# Nanobody variants against a TraR/DksA family regulator

The target was a TraR/DksA family transcriptional regulator from Bacteroidota, possibly one domain of a longer protein. The site was a largely helical surface where hydrophobic side chains lay among charged and polar ones.

Target sequence: MKEAEIRERFKAAIAKTQKRIIQYEALSGPVAPDNAIGRVSRMDAINNKGVTDAALRKAKEQLQGLERNLEKIGSSEFGVCMQCKKTIPIERILLAPESSFCVNCAR

Starting nanobody (VHH) sequence: EVQLVESGGGLVQPGGSLRLSCAASGFGFEYYIMSWVRQAPGKGLEWIGRIDFFGNTAYNPSLKSLVTISRDNSKNTLYLQMNSLRAEDTATYYCAKSPIEIVRASSPSDFDYWGQGTTVTVSS

Structure prediction before any mutation:
């Protein structure tokens, strides 16, 4: 697979993740009463905020991983598992471009 | 190495207009929120506005009618268009980059790299 094609796949993943962060941050603000037929119970509001905060944290971590791996493209460090140091197959890199670990070492 | 280089500053008359540029290198410019900040002589930093990776802008409400931020990702360049300039707009103008995980940048603590600044003087 050509280096340029790999870079385009990483760019697409970054853009998708940034869009999710924007969406999650918009949901973290004051709860709008758009749910006109249902009222968000106090417990539902607390639970929704907790889920959104966790999703936001994960998306930011994914973005940092994508940035880290994007910067390695074209170097000998690209596609090398940080734990076992084995080469990560390209199809697995494209499936989880934010990960620095092979399938066997992945968390 | 991340570099941000502002240009386009200079002397301008009150009521005039000016376009500042910020040439970026050393990072994937298109993925980052970019911001403009200014500092008037003897004053603190004042956030002007930001532009995100989709081209959406947000501005300091006190400056909103005077400024327009744009970006050209093909040239790795950030722009600040200023109109109807006043003496109080005399300042050093900086472009700034945020880390990739920051999607709403509005404070100096949100920036990891700054340019050297370009000076705008508004005087008759």
């Amino acid at each position: 697979m050509k280096e340029a094609e790999i870079r385009e796949r990483f760019k697409a993943a970054i853009a998708k993740t940034q869009k999710r962060i924007i969406q999650y941050e918009a949901l973290s603000g004051p709860v709008a009463p758009d749910n006109a037929i249902g009222r968000v119970s106090r417990m539902d509001a607390i639970n929704n905020k907790g889920v959104t905060d966790a999703a936001l944290r994960k998306a930011k971590e994914q973005l940092q991983g994508l940035e880290r791996n994007l910067e390695k493209i074209g170097s000998s460090e690209f596609g090398v598992c940080m734990q076992c140091k084995k080469t990560i197959p390209i199809e697995r890199i494209l499936l989880a471009p934010e990960s620095s670990f092979c399938v066997n070492c992945a968390r | 190495e991340v570099q941000l280089v502002e240009s386009g500053g200079g002397l301008v008359q009150p009521g005039g207009s000016l376009r500042l540029s910020c040439a970026a290198s050393g990072f994937g410019f298109e993925y980052y929120i970019m911001s403009w900040v200014r500092q008037a002589p003897g004053k603190g930093l004042e956030w002007i506005g930001r532009i995100d990776f989709f081209g959406n802008t947000a501005y300091n409400p006190s400056l909103k009618s005077l400024v327009t931020i744009s970006r050209d990702n093909s040239k790795n360049t950030l722009y600040l268009q200023m109109n109807s300039l006043r003496a109080e707009d005399t300042a050093t103008y900086y472009c700034a980059k945020s880390p990739i995980e920051i999607v709403r940048a509005s404070s100096p603590s949100d920036f990891d790299y700054w340019g050297q600044g370009t000076t705008v003087t508004v005087s008759s």

All structures and changes in binding were computed, and none was measured experimentally. Numbering is sequential along each chain rather than by an antibody scheme. Each round made substitutions in the current lead, the best binder up to that point, beginning with the starting nanobody.

Round 1. E30Q in CDR1 and D52L in CDR2 came out behind in the prediction. Binder E30 had only grazed target K11, as binder D52 had target I22. The pair removed two negative charges from the edge of the interface, but the variant could not be placed reliably, and such light contacts did not explain the loss.

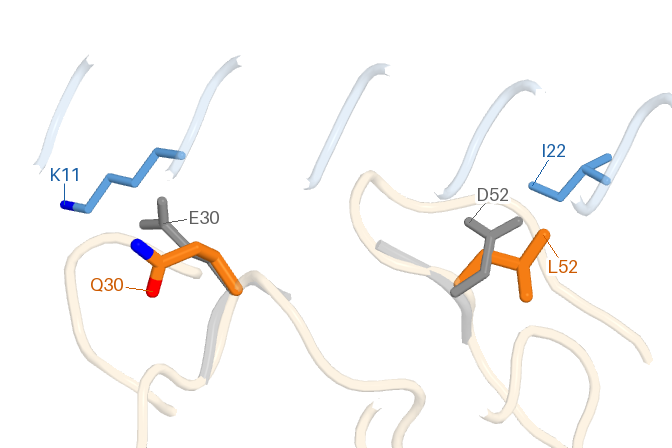
E30Q and D52L overlaid on the earlier pose near target K11 and I22, with old side chains gray, new ones orange and target residues blue. These views use one predicted model apiece and draw its polar contacts as dashes; the text goes by what most predictions agree on, which may be fewer bonds.

Round 2. Pairing Y31F in CDR1 with D52L gave a large predicted loss. Binder Y31 had rested against target K11 and I14 and made a backbone hydrogen bond with target Q18. Phenylalanine kept the ring without its hydroxyl, though its placement was uncertain. D52L had now appeared in two losing pairs, which cast suspicion on it without isolating its effect.

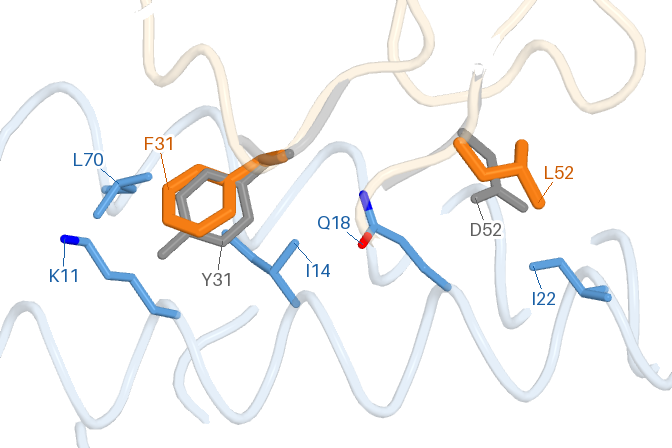
Y31F and D52L overlaid on the earlier pose, with target K11, I14, Q18, I22 and L70.

Round 3. With F54I in CDR2 and R104T in CDR3, predicted binding was much weaker. Binder F54 had lain against target K19 and I22, while binder R104 just reached target E25. No dependable pose emerged, so the cost may have come from losing the ring, the positive charge or both.

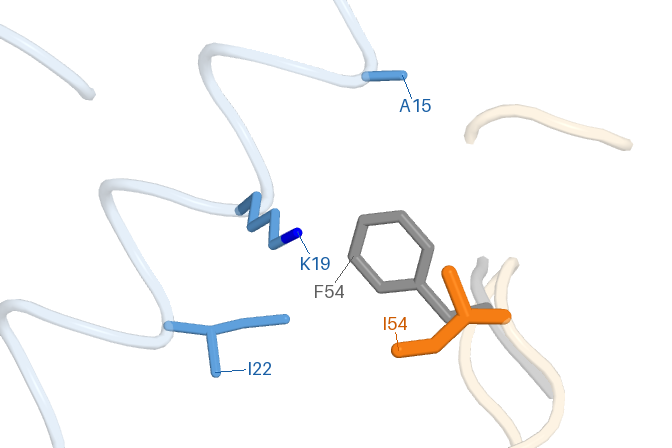
F54I overlaid on the earlier pose, with target A15, K19 and I22.

Round 4. F53R in CDR2 with I100V in CDR3 was computed to be strongly unfavorable. Binder F53 had covered target Q18 and I22, and binder I100 had sat against target L63 and E67. Trading a ring for a flexible charged chain while shortening the isoleucine plausibly eroded both patches, although the new contacts remained unknown.

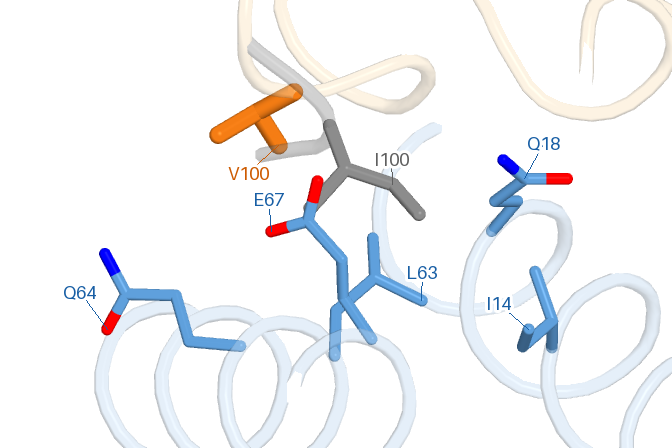
I100V overlaid on the earlier pose, with target I14, Q18, L63, Q64 and E67.

Round 5. Y31F with I100L gave a large predicted gain, and this variant became the current lead. Binder F31 kept target K11 and I14, added R7, F10 and L70, and gave up the backbone hydrogen bond with Q18. Binder L100 kept target L63 and E67, reached I14 and made its own backbone hydrogen bond with Q18. Dropping the hydroxyl and moving the aliphatic branch may have let both side chains settle into the hydrophobic patch, but neither could be credited alone. Elsewhere, binder G28 gained a backbone hydrogen bond with target E71, and binder E30 formed a salt bridge with target R7 and leaned on K11. Binder F53 and F54 left target Q18 and K19, respectively.

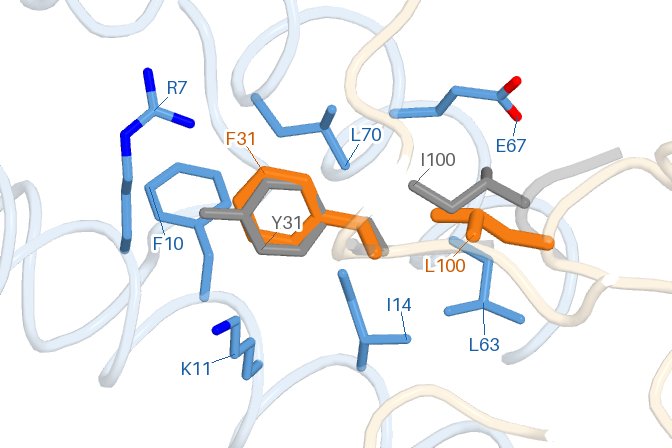
Y31F and I100L, with the old binder overlaid on the new pose beside target R7, F10, K11, I14, L63, E67 and L70.

Round 6. F27Y and E30R, both in CDR1, were expected to reduce affinity sharply. Binder F27 had only brushed target E71, whereas binder E30 had formed salt bridges with target R7 and K11. Reversing the charge beside those basic residues was the likelier cause, though there was no trustworthy pose to confirm it.

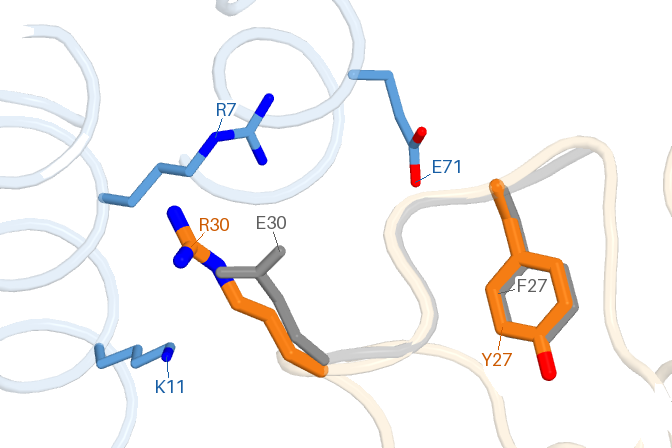
F27Y and E30R overlaid on the earlier pose, with target R7, K11 and E71.

Round 7. F31Q with F53Q fell far behind the current lead in the prediction. Binder F31 had nestled among target R7, F10, K11, I14 and L70, and binder F53 by then lay on target K11 and I14. The variant's placement was unresolved, but polar amides were probably poor replacements for rings covering so much nonpolar surface.

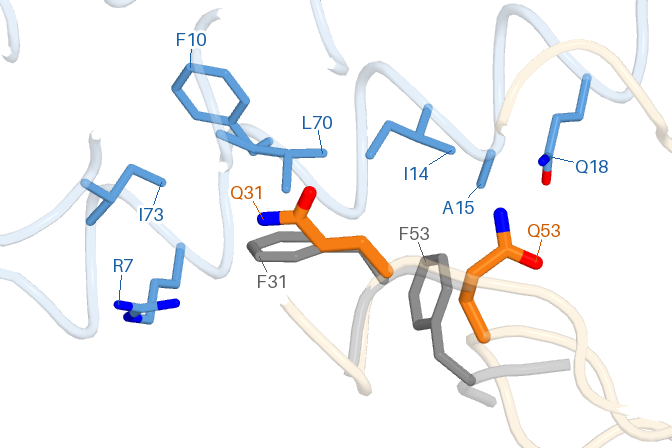
F31Q and F53Q overlaid on the earlier pose, with target R7, F10, I14, A15, Q18, L70 and I73.

Round 8. A large predicted loss followed G28D and E30L in CDR1. Binder G28 had made a backbone hydrogen bond with target E71, so aspartate there risked bringing like charges together. Leucine at binder position 30 could not keep the salt bridges with target R7 and K11. Either could have mattered, and no reliable structure was available to separate them.

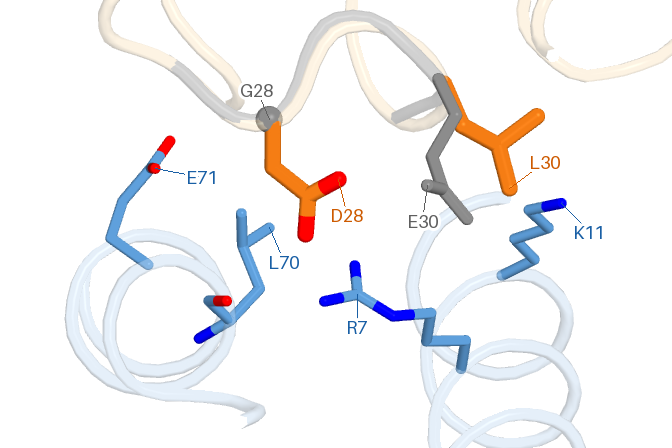
G28D and E30L overlaid on the earlier pose, with target R7, K11, L70 and E71.

Round 9. At the same positions, G28L and E30Y made predicted binding far weaker. Leucine added bulk where the binder backbone had approached target E71, and tyrosine removed the charge that had paired with target R7 and K11. The pose was uncertain, but the result fitted a preference for an acid at binder position 30.

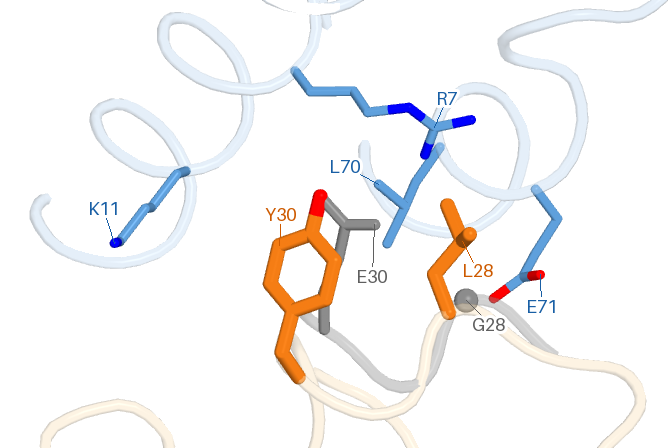
G28L and E30Y with target R7, K11, L70 and E71.

Round 10. The combination of F53I and R104M was computed to be highly unfavorable. Binder F53 had pressed against target K11 and I14, while binder R104 only skimmed target I22. Isoleucine kept position 53 hydrophobic, and methionine removed a charge from CDR3. Without a credible new pose, the old contacts did not account for so large a loss.

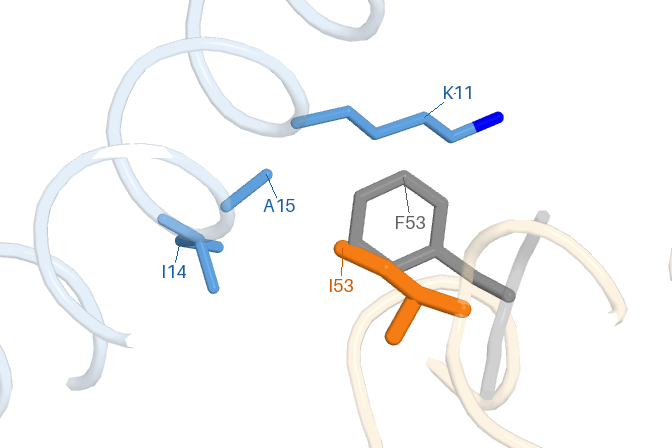
F53I overlaid on the earlier pose, with target K11, I14 and A15.

Round 11. G28H and L100H came out far behind in the prediction. Binder L100 had fitted against target I14, L63 and E67, where a rigid, polar ring probably suited less well than leucine. The other histidine may have crowded the approach of binder position 28 to target E71. Neither could be located with confidence.

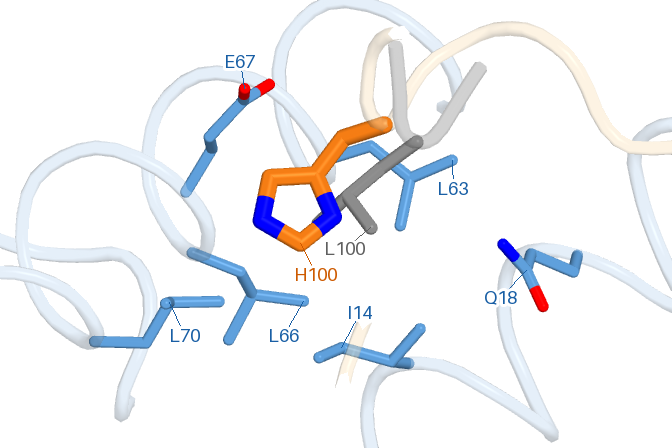
L100H overlaid on the earlier pose, with target I14, Q18, L63, L66, E67 and L70.

Round 12. F31I with F53W was expected to reduce affinity greatly. Both binder phenylalanines had touched target K11 and I14, with F31 also reaching target R7, F10 and L70. The replacements were still hydrophobic, yet they yielded no convincing pose, suggesting that shape and size mattered as well.

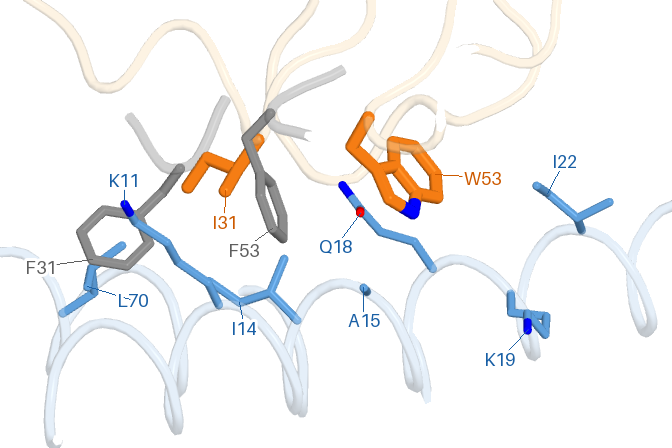
F31I and F53W with target K11, I14, A15, Q18, K19, I22 and L70.

Round 13. F31R in CDR1 and E101D in CDR3 brought a steep predicted loss. Arginine introduced a positive charge where binder F31 had lain beside target R7, K11 and their hydrophobic neighbors. Binder E101 had rested on target K60, close to the like charge of target E67, and aspartate shortened its reach. The arginine seemed the more disruptive, though the variant's geometry was undetermined.

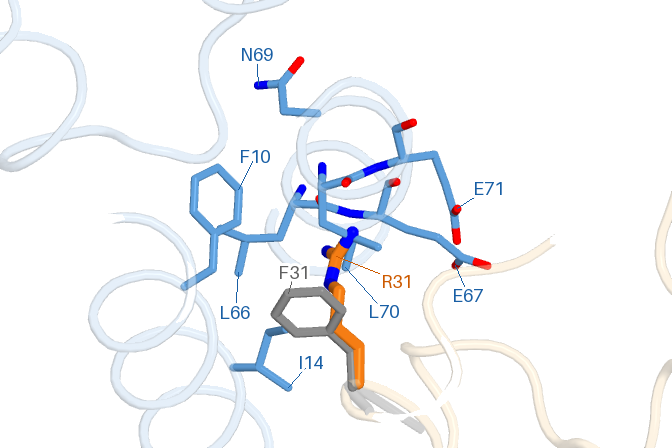
F31R overlaid on the earlier pose, with target F10, I14, L66, E67, N69, L70 and E71.

Round 14. With F53I and F54V in CDR2, predicted binding was stronger, and both were carried into the current lead. Binder I53 kept target K11 and I14 and added A15, which binder F54 had covered and V54 only grazed. Binder R104 gained a salt bridge with target E25, while binder E30 no longer leaned on target K11. The smaller side chains may have let the binder seat differently. F53I had also been in the losing pair of round 10, so the accompanying substitution evidently mattered.

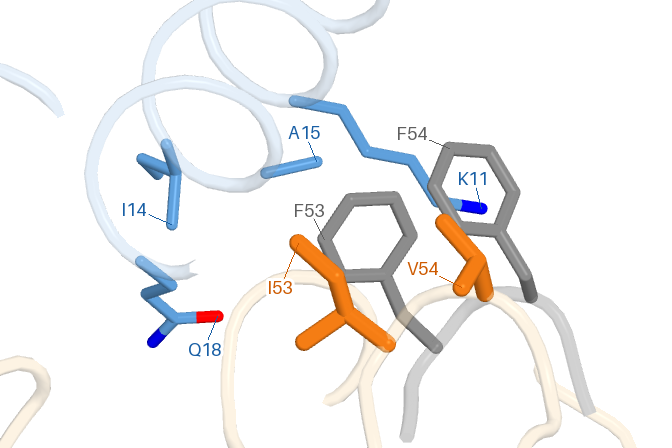
F53I and F54V with target K11, I14, A15 and Q18.

Round 15. G28N and I33P in CDR1 were computed to be unfavorable. Binder N28 kept the backbone hydrogen bond with target E71, lay against L70, and added hydrogen bonds with target R7, E71 and the L70 backbone. Binder P33, like I33, hardly reached target Q18, and binder R104 gained contact with target I22. These added contacts did not explain the loss, which might have reflected loop strain from replacing glycine or introducing proline.

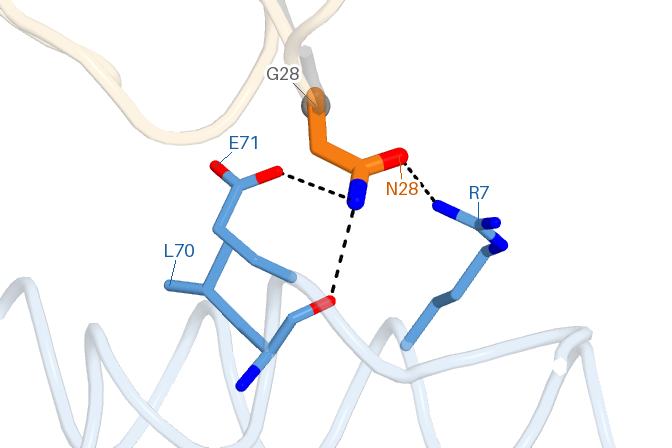
G28N with target R7, L70 and E71.

Round 16. I53F with R104N finished far behind the current lead in the prediction. Binder F53 met target K11, I14 and A15, just as I53 had. The shorter, neutral binder N104 lost the salt bridge with target E25 and scarcely touched that residue. This pointed to position 104, although a cost from the larger ring could not be excluded. A new contact between binder E101 and target L63 did not compensate.

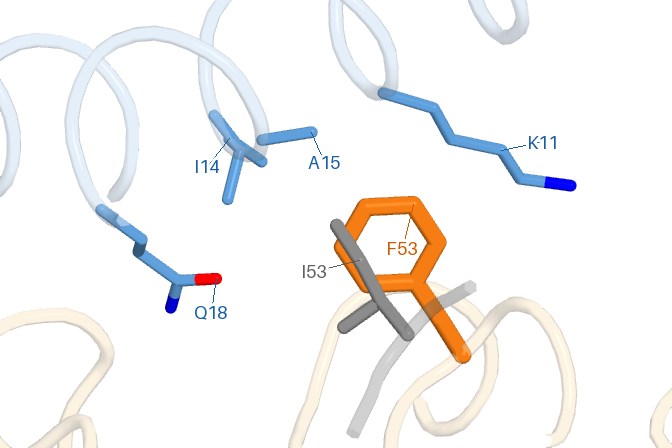
I53F with target K11, I14, A15 and Q18.

The best design overall was that of round 14, carrying Y31F, F53I, F54V and I100L. It came out far ahead of the start in the prediction, and its interface was modelled with moderate confidence.

Final sequence: EVQLVESGGGLVQPGGSLRLSCAASGFGFEFYIMSWVRQAPGKGLEWIGRIDIVGNTAYNPSLKSLVTISRDNSKNTLYLQMNSLRAEDTATYYCAKSPLEIVRASSPSDFDYWGQGTTVTVSS

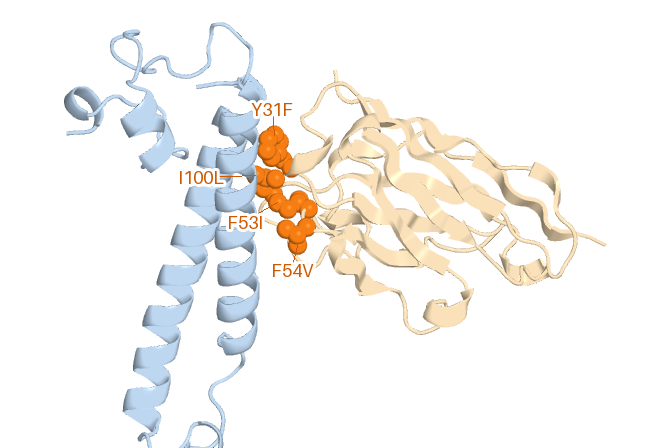
The whole final complex, with the target pale blue, the binder pale orange and side chains that differ from the start as orange spheres.

The predictions favored a hydrophobic center around target I14. It comprised phenylalanine at binder position 31 against target F10 and L70, leucine at binder position 100 against target L63, and isoleucine at binder position 53 against target A15, with a small valine beside it at 54. Binder V103, never varied, extended the contact to target Q18, I21 and I22.

Around that center they favored complementary charges: an acid at binder position 30 for target R7, and arginine at binder position 104 for target E25. Binder G28 and Y32 supplied hydrogen bonds with target E71, and Y32 also with target E67.

Since substitutions always came in pairs, each preference remained an inference. The predictions argued against polar or charged side chains at binder positions 31, 53 and 100, against replacing glycine at 28, and against removing the charges at 30, 52 or 104.